An asparagine on a helix of EthD, the ethyl tert-butyl ether degradation protein from Chitinophagaceae, offers both a hydrogen-bond donor and an acceptor to a 120-residue nanobody. Around it lie further helical residues, loops and strands. All structures and outcomes here are computed, and none has been checked by experiment.

Target sequence: MYKVTVLYEHPTDPDAFEKHFKEHHLPLAQAMARMSRIEITRFETSADGGKPAYYRMAEIFFTSKQVMEETMGSPEGQATINDLHNLTTTGVKILLGNVE

Starting nanobody: QVQLQESGGGLVQAGGSLRLSCAASGSLSSSFYSGWYRQAPGKQRELVAAIFISGYANYANSVKGRFTISRDNAANTVYLQMNSLKPEDTAVYYCNVLARDERGIYYLYWGQGTQVTVSS

Predicted complex (target, then binder):
């Protein structure tokens, strides 16, 4: 199992982010038929009671790295990637790895 | 802030070739993804080719076998080699790059576009 983890930096307008994410971005991501699953997290306070380092996380699972690349390179994957500029101006961190 | 500058467009006869370049400025280290898109008058922007940091490349069916995307990491430049051009390839071509800054934060950047015109 291979995973792409997307960590969303805190948006300048969380209400606008949430609206676009739920109404547009997540439906685009869900159209990627060859992904195994997607898990969405909204972080609460950090363990020390402070502001969490990131706002939200998406974890996108694939059977292999090759399936990930083919899926992300598909029209549906590209539509999801291209929608990032509509969703966030504060950017994202992207982490890739094998699930053990 | 990263700026993308496309070059290499122009007028070419059907069957001809062009090589587009997309040069990134600024302090980007590497791109996760780079792509070429095109938009013909009255149509939506469509994917032409994409290349990932791994070197995996994907192509629209209409250009497979004719177009090749490549990356020169030392030059921070993405290329689109377009062979056997057809009038249907006439469009404004845009590059984009999903790239990280020095803090490791990814942003999606778009170029301004370059015109490709293929005459019959």
């Amino acid at each position: 199992m291979y995973k792409v983890t997307v960590l969303y930096e805190h948006p300048t307008d969380p209400d606008a982010f949430e609206k676009h994410f739920k109404e547009h971005h997540l439906p685009l991501a869900q159209a990627m038929a060859r992904m195994s699953r997607i898990e969405i997290t909204r972080f609460e306070t950090s363990a020390d009671g402070g502001k969490p380092a990131y706002y939200r996380m998406a974890e996108i699972f694939f059977t292999s790295k090759q399936v990930m690349e083919e899926t992300m390179g598909s029209p549906e994957g590209q539509a999801t990637i291209n929608d990032l500029h509509n969703l966030t101006t504060t950017g994202v961190k992207i982490l890739l790895g094998n699930v053990e | 802030q990263v700026q993308l500058q496309e070059s290499g467009g122009g007028l070419v006869q059907a069957g001809g070739s062009l090589r587009l370049s997309c040069a990134a400025s600024g302090s980007l280290s590497s791109s996760f993804y780079s792509g070429w898109y095109r938009q013909a008058p009255g149509k939506q922007r469509e994917l032409v080719a994409a290349i990932f940091i791994s070197g995996y490349a994907n192509y629209a069916n209409s250009v497979k076998g004719r177009f090749t995307i490549s990356r020169d990491n030392a030059a921070n430049t993405v290329y689109l080699q377009m062979n056997s051009l057809k009038p249907e390839d006439t469009a404004v071509y845009y590059c984009n790059v999903l790239a990280r800054d020095e803090r490791g934060i990814y942003y999606l950047y778009w170029g301004q576009g370059t015109q490709v015109t293929v005459s019959s």

Numbering runs sequentially along each chain, not by an antibody scheme. That asparagine is the target's N82. Every swap is in the nanobody and is judged against the working design, the best so far, which changes only when a design beats it.

If N96S and L98R are made in CDR3, is the predicted binder stronger or weaker?

Result: Weaker. Before the swaps, N96 hydrogen-bonds to the target's N82 and L98 rests on its I94. The variant has no reliable placement. Serine may be too short and arginine too charged, but their effects cannot be separated.

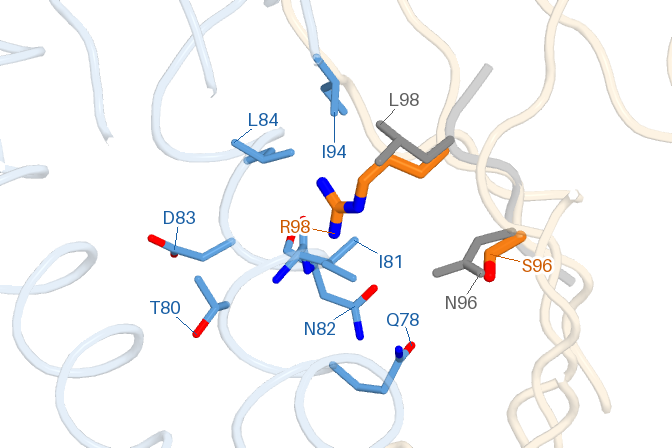
N96S and L98R laid onto the earlier pose near target N82 and I94, with old side chains gray, new ones orange and target residues blue. These views use one predicted model apiece and draw its polar contacts as dashes; the description keeps to bonds found in a majority of the models.

Should F52D in CDR2 with I105T in CDR3 count as a predicted gain of binding?

Result: No, a loss. F52 covers the target's M72 and G73, and I105 lies against its E9 and G91. Both swaps trade greasy surface for polar groups, which may be why the modelled docking becomes uncertain.

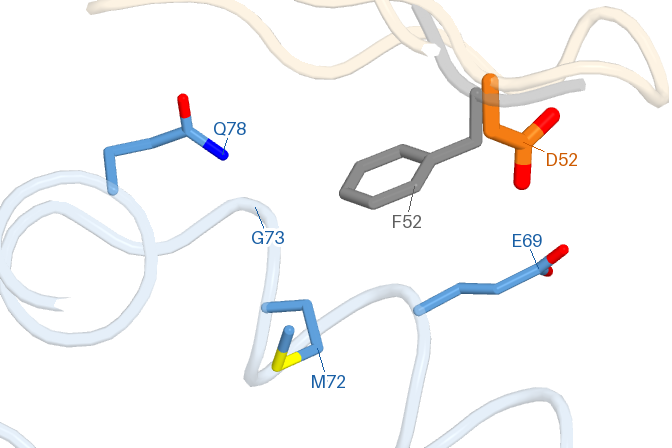
F52D laid onto the earlier pose beside target E69, M72 and G73.

Which way do Y33P in CDR1 and F52L shift predicted affinity?

Result: Neither way, so both are set aside. P33 keeps tyrosine's contact with the target's I81 but loses its hydrogen bond to Q78, while L52 moves from M72 and G73 to E69. Smaller nonpolar residues seem tolerable, at least together.

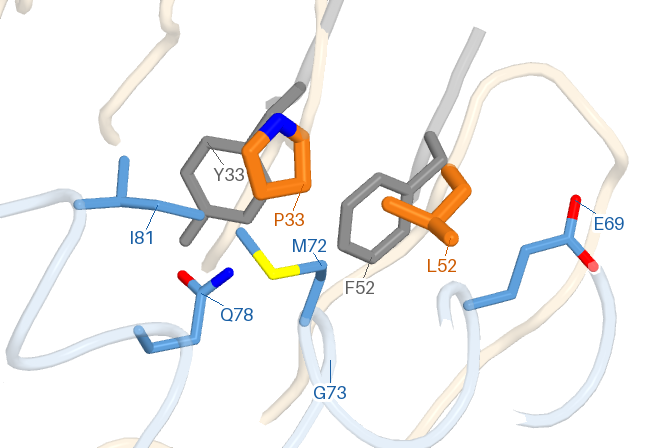
Y33P and F52L with target E69, M72, Q78 and I81.

How does predicted affinity change with F32Y in CDR1 and S54R in CDR2?

Result: It falls. F32 leans on the target's L96, and S54 hydrogen-bonds to its E69. Arginine might seem a natural partner for glutamate, yet no dependable complex emerges. Either its bulk or tyrosine's added hydroxyl could be responsible.

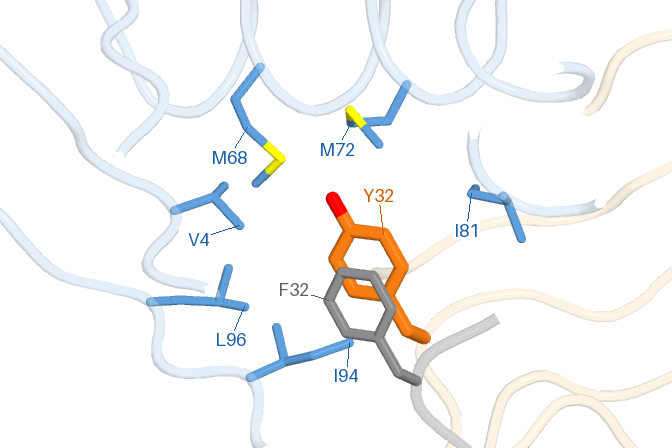
F32Y near target M72, I94 and L96.

Could Y33D boost binding?

Result: No, it is expected to reduce it. Y33 touches the target's Q78 and I81, whereas the aspartate variant cannot be placed with confidence. Since proline was tolerated in a pair, a charge beside greasy I81 is a likelier problem than the lost hydrogen bond.

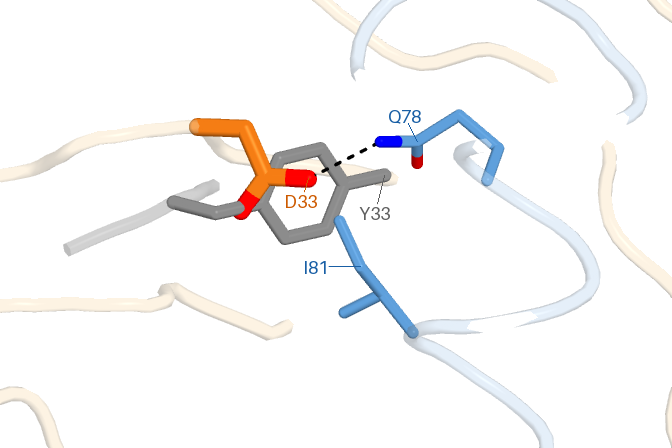
Y33D beside target Q78 and I81.

Does Y107F in CDR3 leave predicted binding unaffected?

Result: No, it rises, and F107 enters the working design. Both rings lie against the target's T90 and G91, so the contacts do not explain the gain. Perhaps the hydroxyl gives up water without finding a partner.

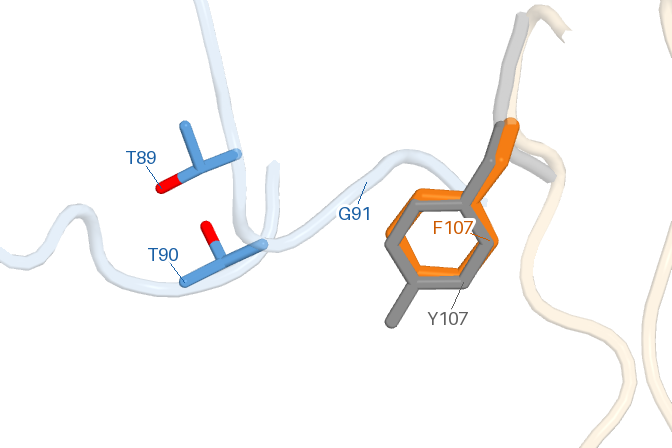
Y107F against target T89, T90 and G91.

With A50S in CDR2 and L98M, would you expect a stronger or weaker binder?

Result: Much weaker, by prediction. A50 only grazes the target's Q78, and L98 sits on its I94. These modest swaps leave the binding position unresolved, and the old contacts offer little to explain so large a drop.

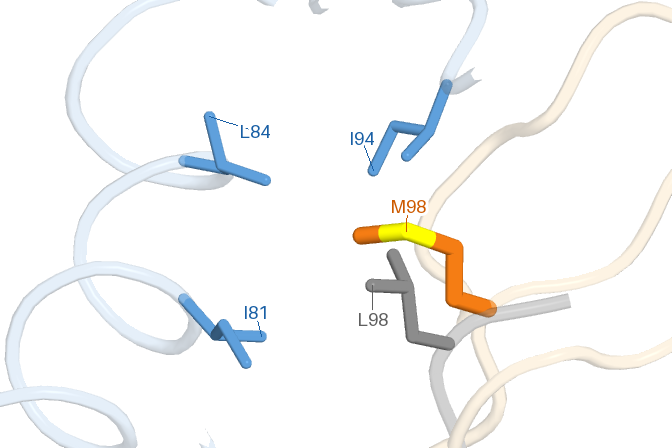
L98M near target I81, L84 and I94.

Is F107Q a gain-of-binding variant?

Result: No, the predicted loss is large. The ring that covers the target's T90 and G91 becomes a flexible polar amide, and no convincing arrangement is found. This loop appears to suit a flat, nonpolar face.

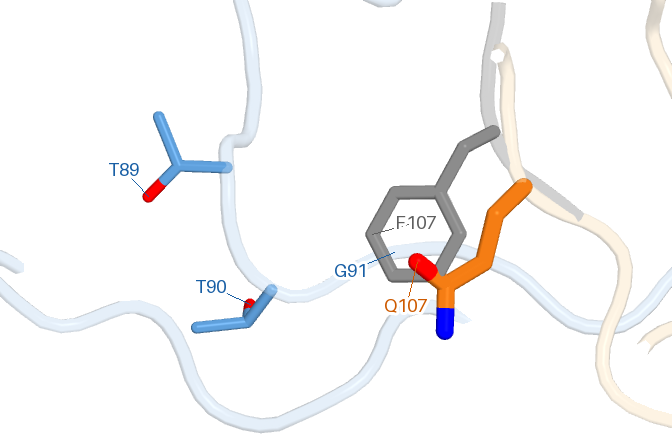
F107Q beside target T89, T90 and G91.

In which direction does I105W move affinity?

Result: It likely stays level, so I105 remains. Tryptophan keeps the target's E9 and G91 and also reaches its Y54, V92 and K93, while the nanobody's R103 gains a backbone hydrogen bond to K93. The site has room, but extra contact brings no evident reward.

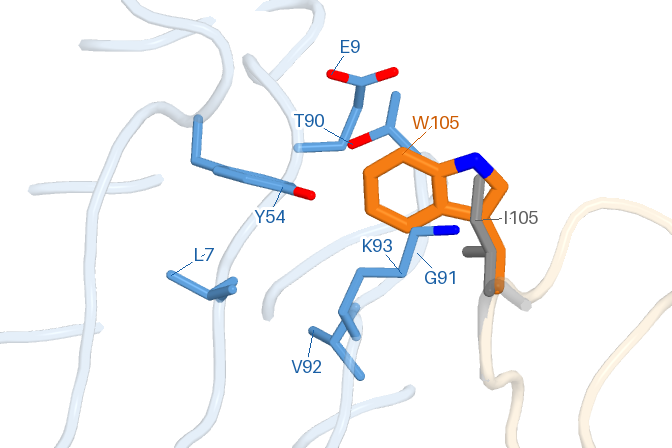
I105W among target E9, Y54, G91, V92 and K93.

What happens to predicted affinity with L98F?

Result: It falls. Leucine touches the target's I94, and phenylalanine extends to I81 and L84 as well. The chemistry looks well matched, so these contacts do not account for the decline.

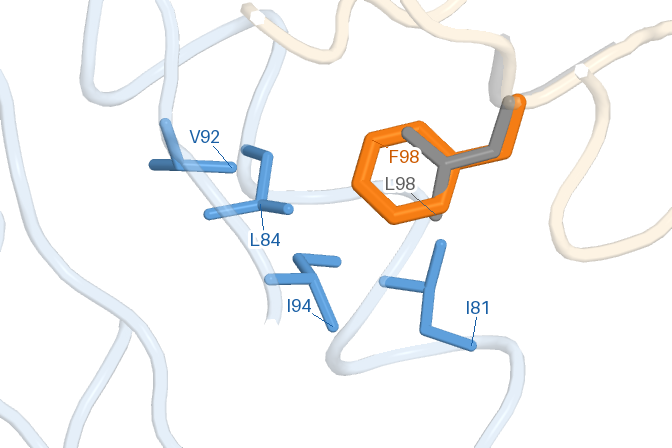
L98F with target I81, L84, V92 and I94.

Could R100S and L108P, both in CDR3, boost binding?

Result: Yes, they likely do, and both are kept. Position 100 has no lasting target contact either way. P108 retains leucine's contact with the target's N82 and adds L84 and H85. Nearby, the nanobody's F107 gains H85 and T89 and its L98 gains I81, though some contacts elsewhere lapse. Proline may brace the loop, but neither swap is tested alone.

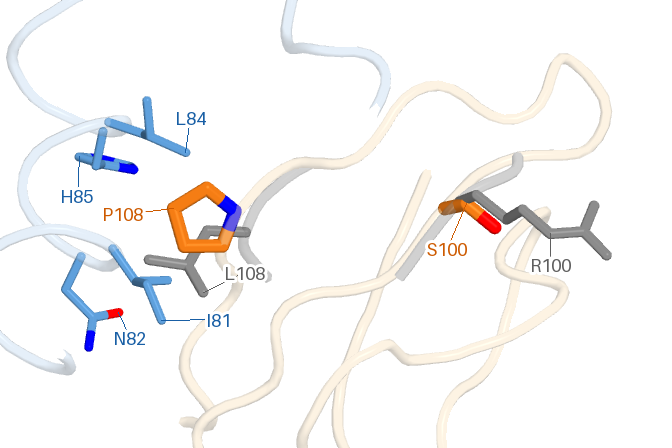
L108P and R100S, with target N82, L84 and H85.

Do F52L and L98F together leave binding unaffected?

Result: No, it is predicted to rise, and both join the working design. L52 keeps the target's E69 but releases M72 and G73, and the nanobody's F32 picks up M72. F98 adds L84 to leucine's I81 and I94. Because L98F alone lost ground earlier, its value may depend on L52 or the altered CDR3, or L52 may supply the gain.

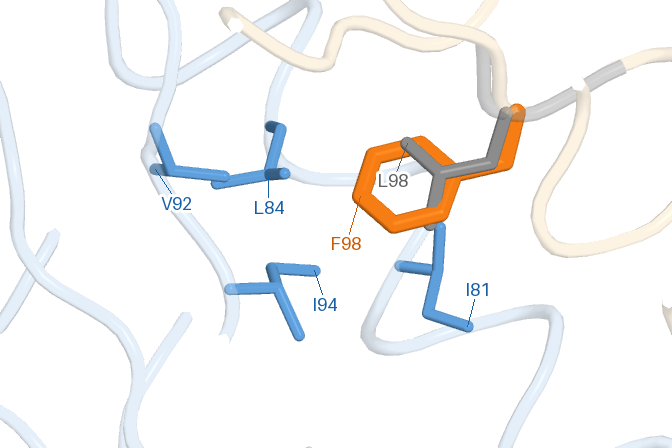
L98F amid target I81, L84, V92 and I94.

Does F98N make a stronger or weaker binder?

Result: Weaker, as modelled. Asparagine still touches the target's I81 but lets go of L84 and I94. A small polar group is probably a poor cover for this hydrophobic patch, even with the nanobody's F32 and Y106 now touching I94.

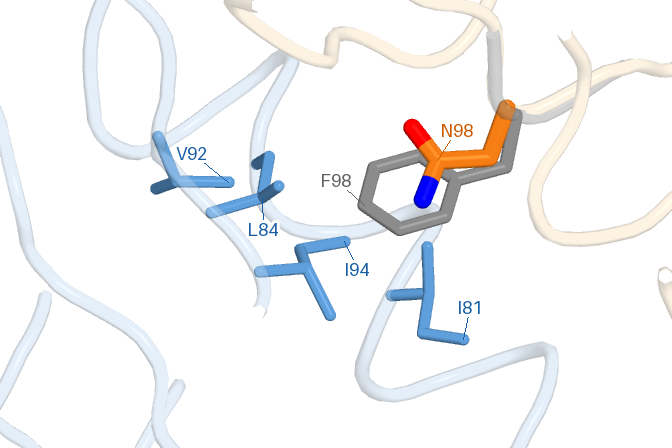
F98N facing target I81, L84 and I94.

Should Y56F in CDR2 be considered a gain?

Result: No, predicted binding is neutral, and Y56 stays. Either ring lies along the target's E69 and E70, suggesting that the hydroxyl contributes little.

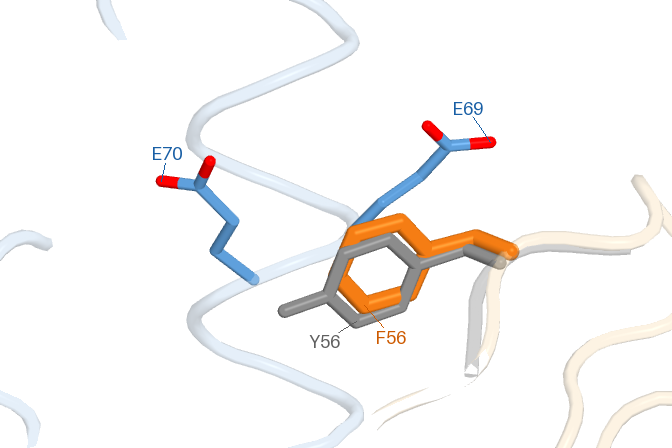
Y56F alongside target E69 and E70.

Which way do Y106E and P108A in CDR3 shift affinity?

Result: Sharply downward, by prediction. E106 preserves the backbone hydrogen bond to the target's V92, but A108 loses proline's hold on N82 and L84 and merely brushes H85. Lost packing, a looser loop and the new charge could all contribute.

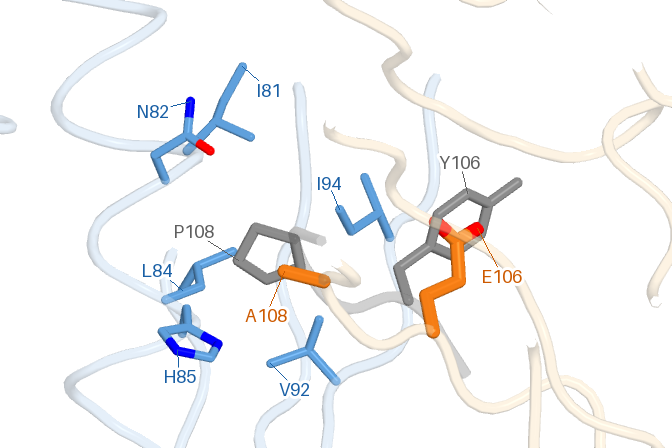
Y106E and P108A near target N82, L84, H85 and V92.

How does predicted affinity respond to Y56N and F107N?

Result: It falls steeply. N56 exchanges ring contact with the target's E69 and E70 for a hydrogen bond to E69. N107 abandons L84, H85 and T89 and scarcely reaches G91, and the nanobody's N58 loses its bond to G73. The outcome echoes F107Q, though both swaps may matter.

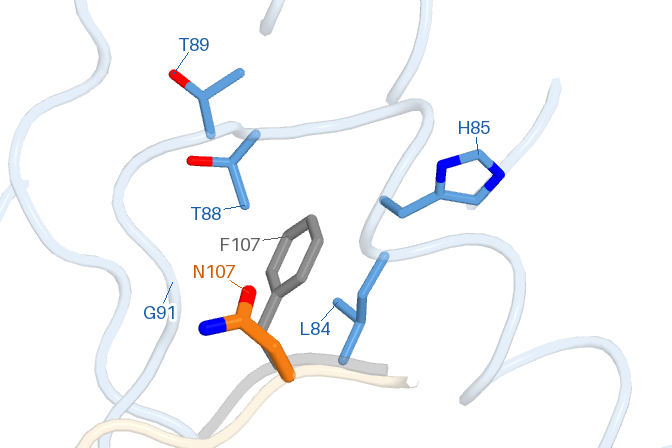
F107N near target L84, H85, T89 and G91.

Could S54K boost binding?

Result: No, it likely reduces it. Serine hydrogen-bonds to the target's E69, whereas lysine ends up against its K65. The lost bond and repulsion between like charges plausibly explain the drop, and the earlier arginine may have met the same difficulty.

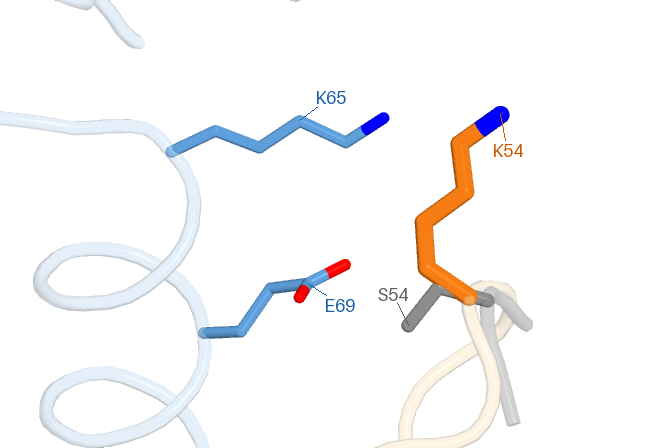
S54K with target K65 and E69.

Does Y33I leave predicted binding unaffected?

Result: No, it rises, and I33 is carried forward. Tyrosine here hydrogen-bonds to the target's Q78 and N82 and touches I81. Isoleucine gives these up and takes over M72 from the nanobody's F32. A compact nonpolar residue apparently serves better, consistent with the tolerated proline and the unfavorable aspartate.

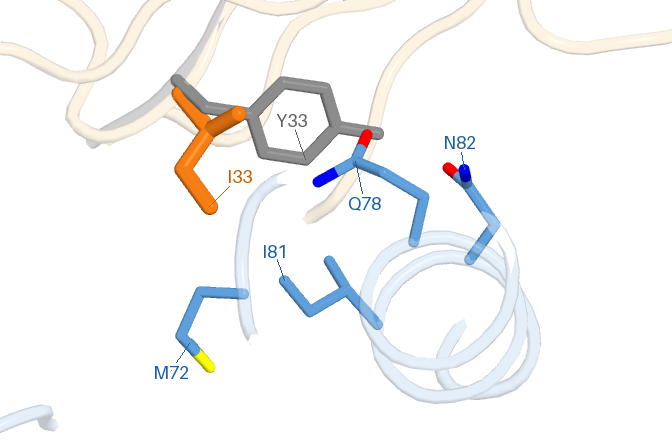
Y33I among target M72, Q78, I81 and N82.

With Y106D, is the predicted binder stronger or weaker?

Result: Weaker. Aspartate keeps the backbone bond to the target's V92 and contact with I94, and even adds a hydrogen bond to I94's backbone, while the nanobody's I33 slips off M72. Placing a charge against a greasy strand may cost more than the new bond returns.

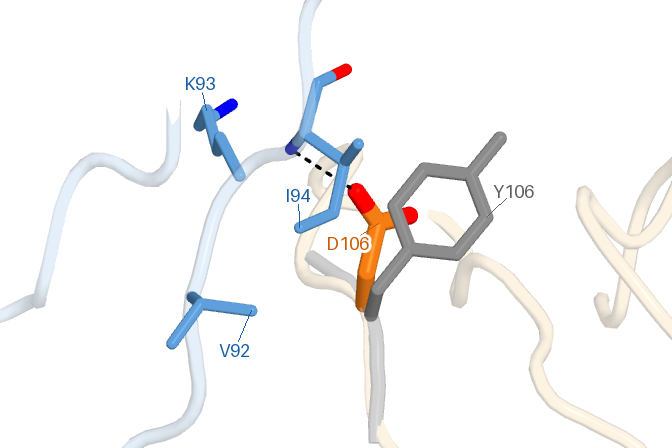
Y106D beside target V92, K93 and I94.

The best design overall carries Y33I, F52L, L98F, R100S, Y107F and L108P. It is predicted to bind far better than the starting nanobody, with a confidently modelled interface.

Final nanobody: QVQLQESGGGLVQAGGSLRLSCAASGSLSSSFISGWYRQAPGKQRELVAAILISGYANYANSVKGRFTISRDNAANTVYLQMNSLKPEDTAVYYCNVFASDERGIYFPYWGQGTQVTVSS

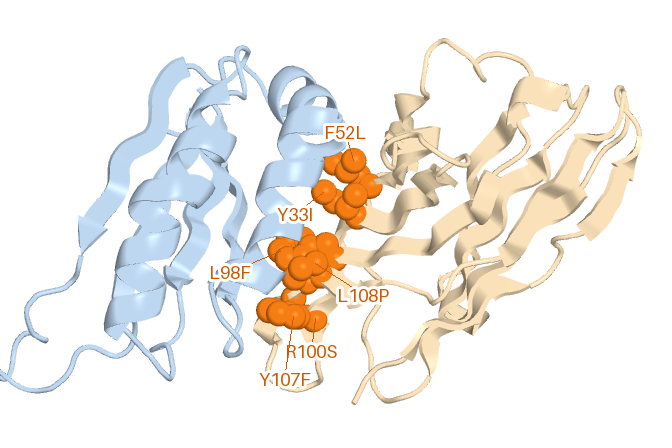
The final complex, with the target pale blue, the nanobody pale orange and changed side chains as orange spheres.

For this target, the predictions favor nonpolar cover from CDR3: phenylalanine at 107 against the target's L84 and H85, proline at 108 against N82 and L84, and a hydrophobic residue at 98 over I81, L84, V92 and I94. Phenylalanine serves at 98 only alongside other swaps, and proline is tested only in pairs. In CDR1, isoleucine at 33 suits the target's M72, while F32 meets L96. In CDR2, the favored arrangement around the target's E69 is leucine at 52, a small hydrogen-bonding serine at 54 and an aromatic ring at 56.

The final model also retains hydrogen bonds from the nanobody's Y37 and N96 to the target's N82, from N58 to the backbone of G73, and between the backbones of Y106 and the target's V92. The predictions argue against acids at nanobody positions 33 and 106, polar amides at 98 and 107, and a long positive side chain at 54. They give no reason to add contacts for their own sake, whether through bulk at 105 or a hydrogen bond bought by placing a charge on a greasy surface.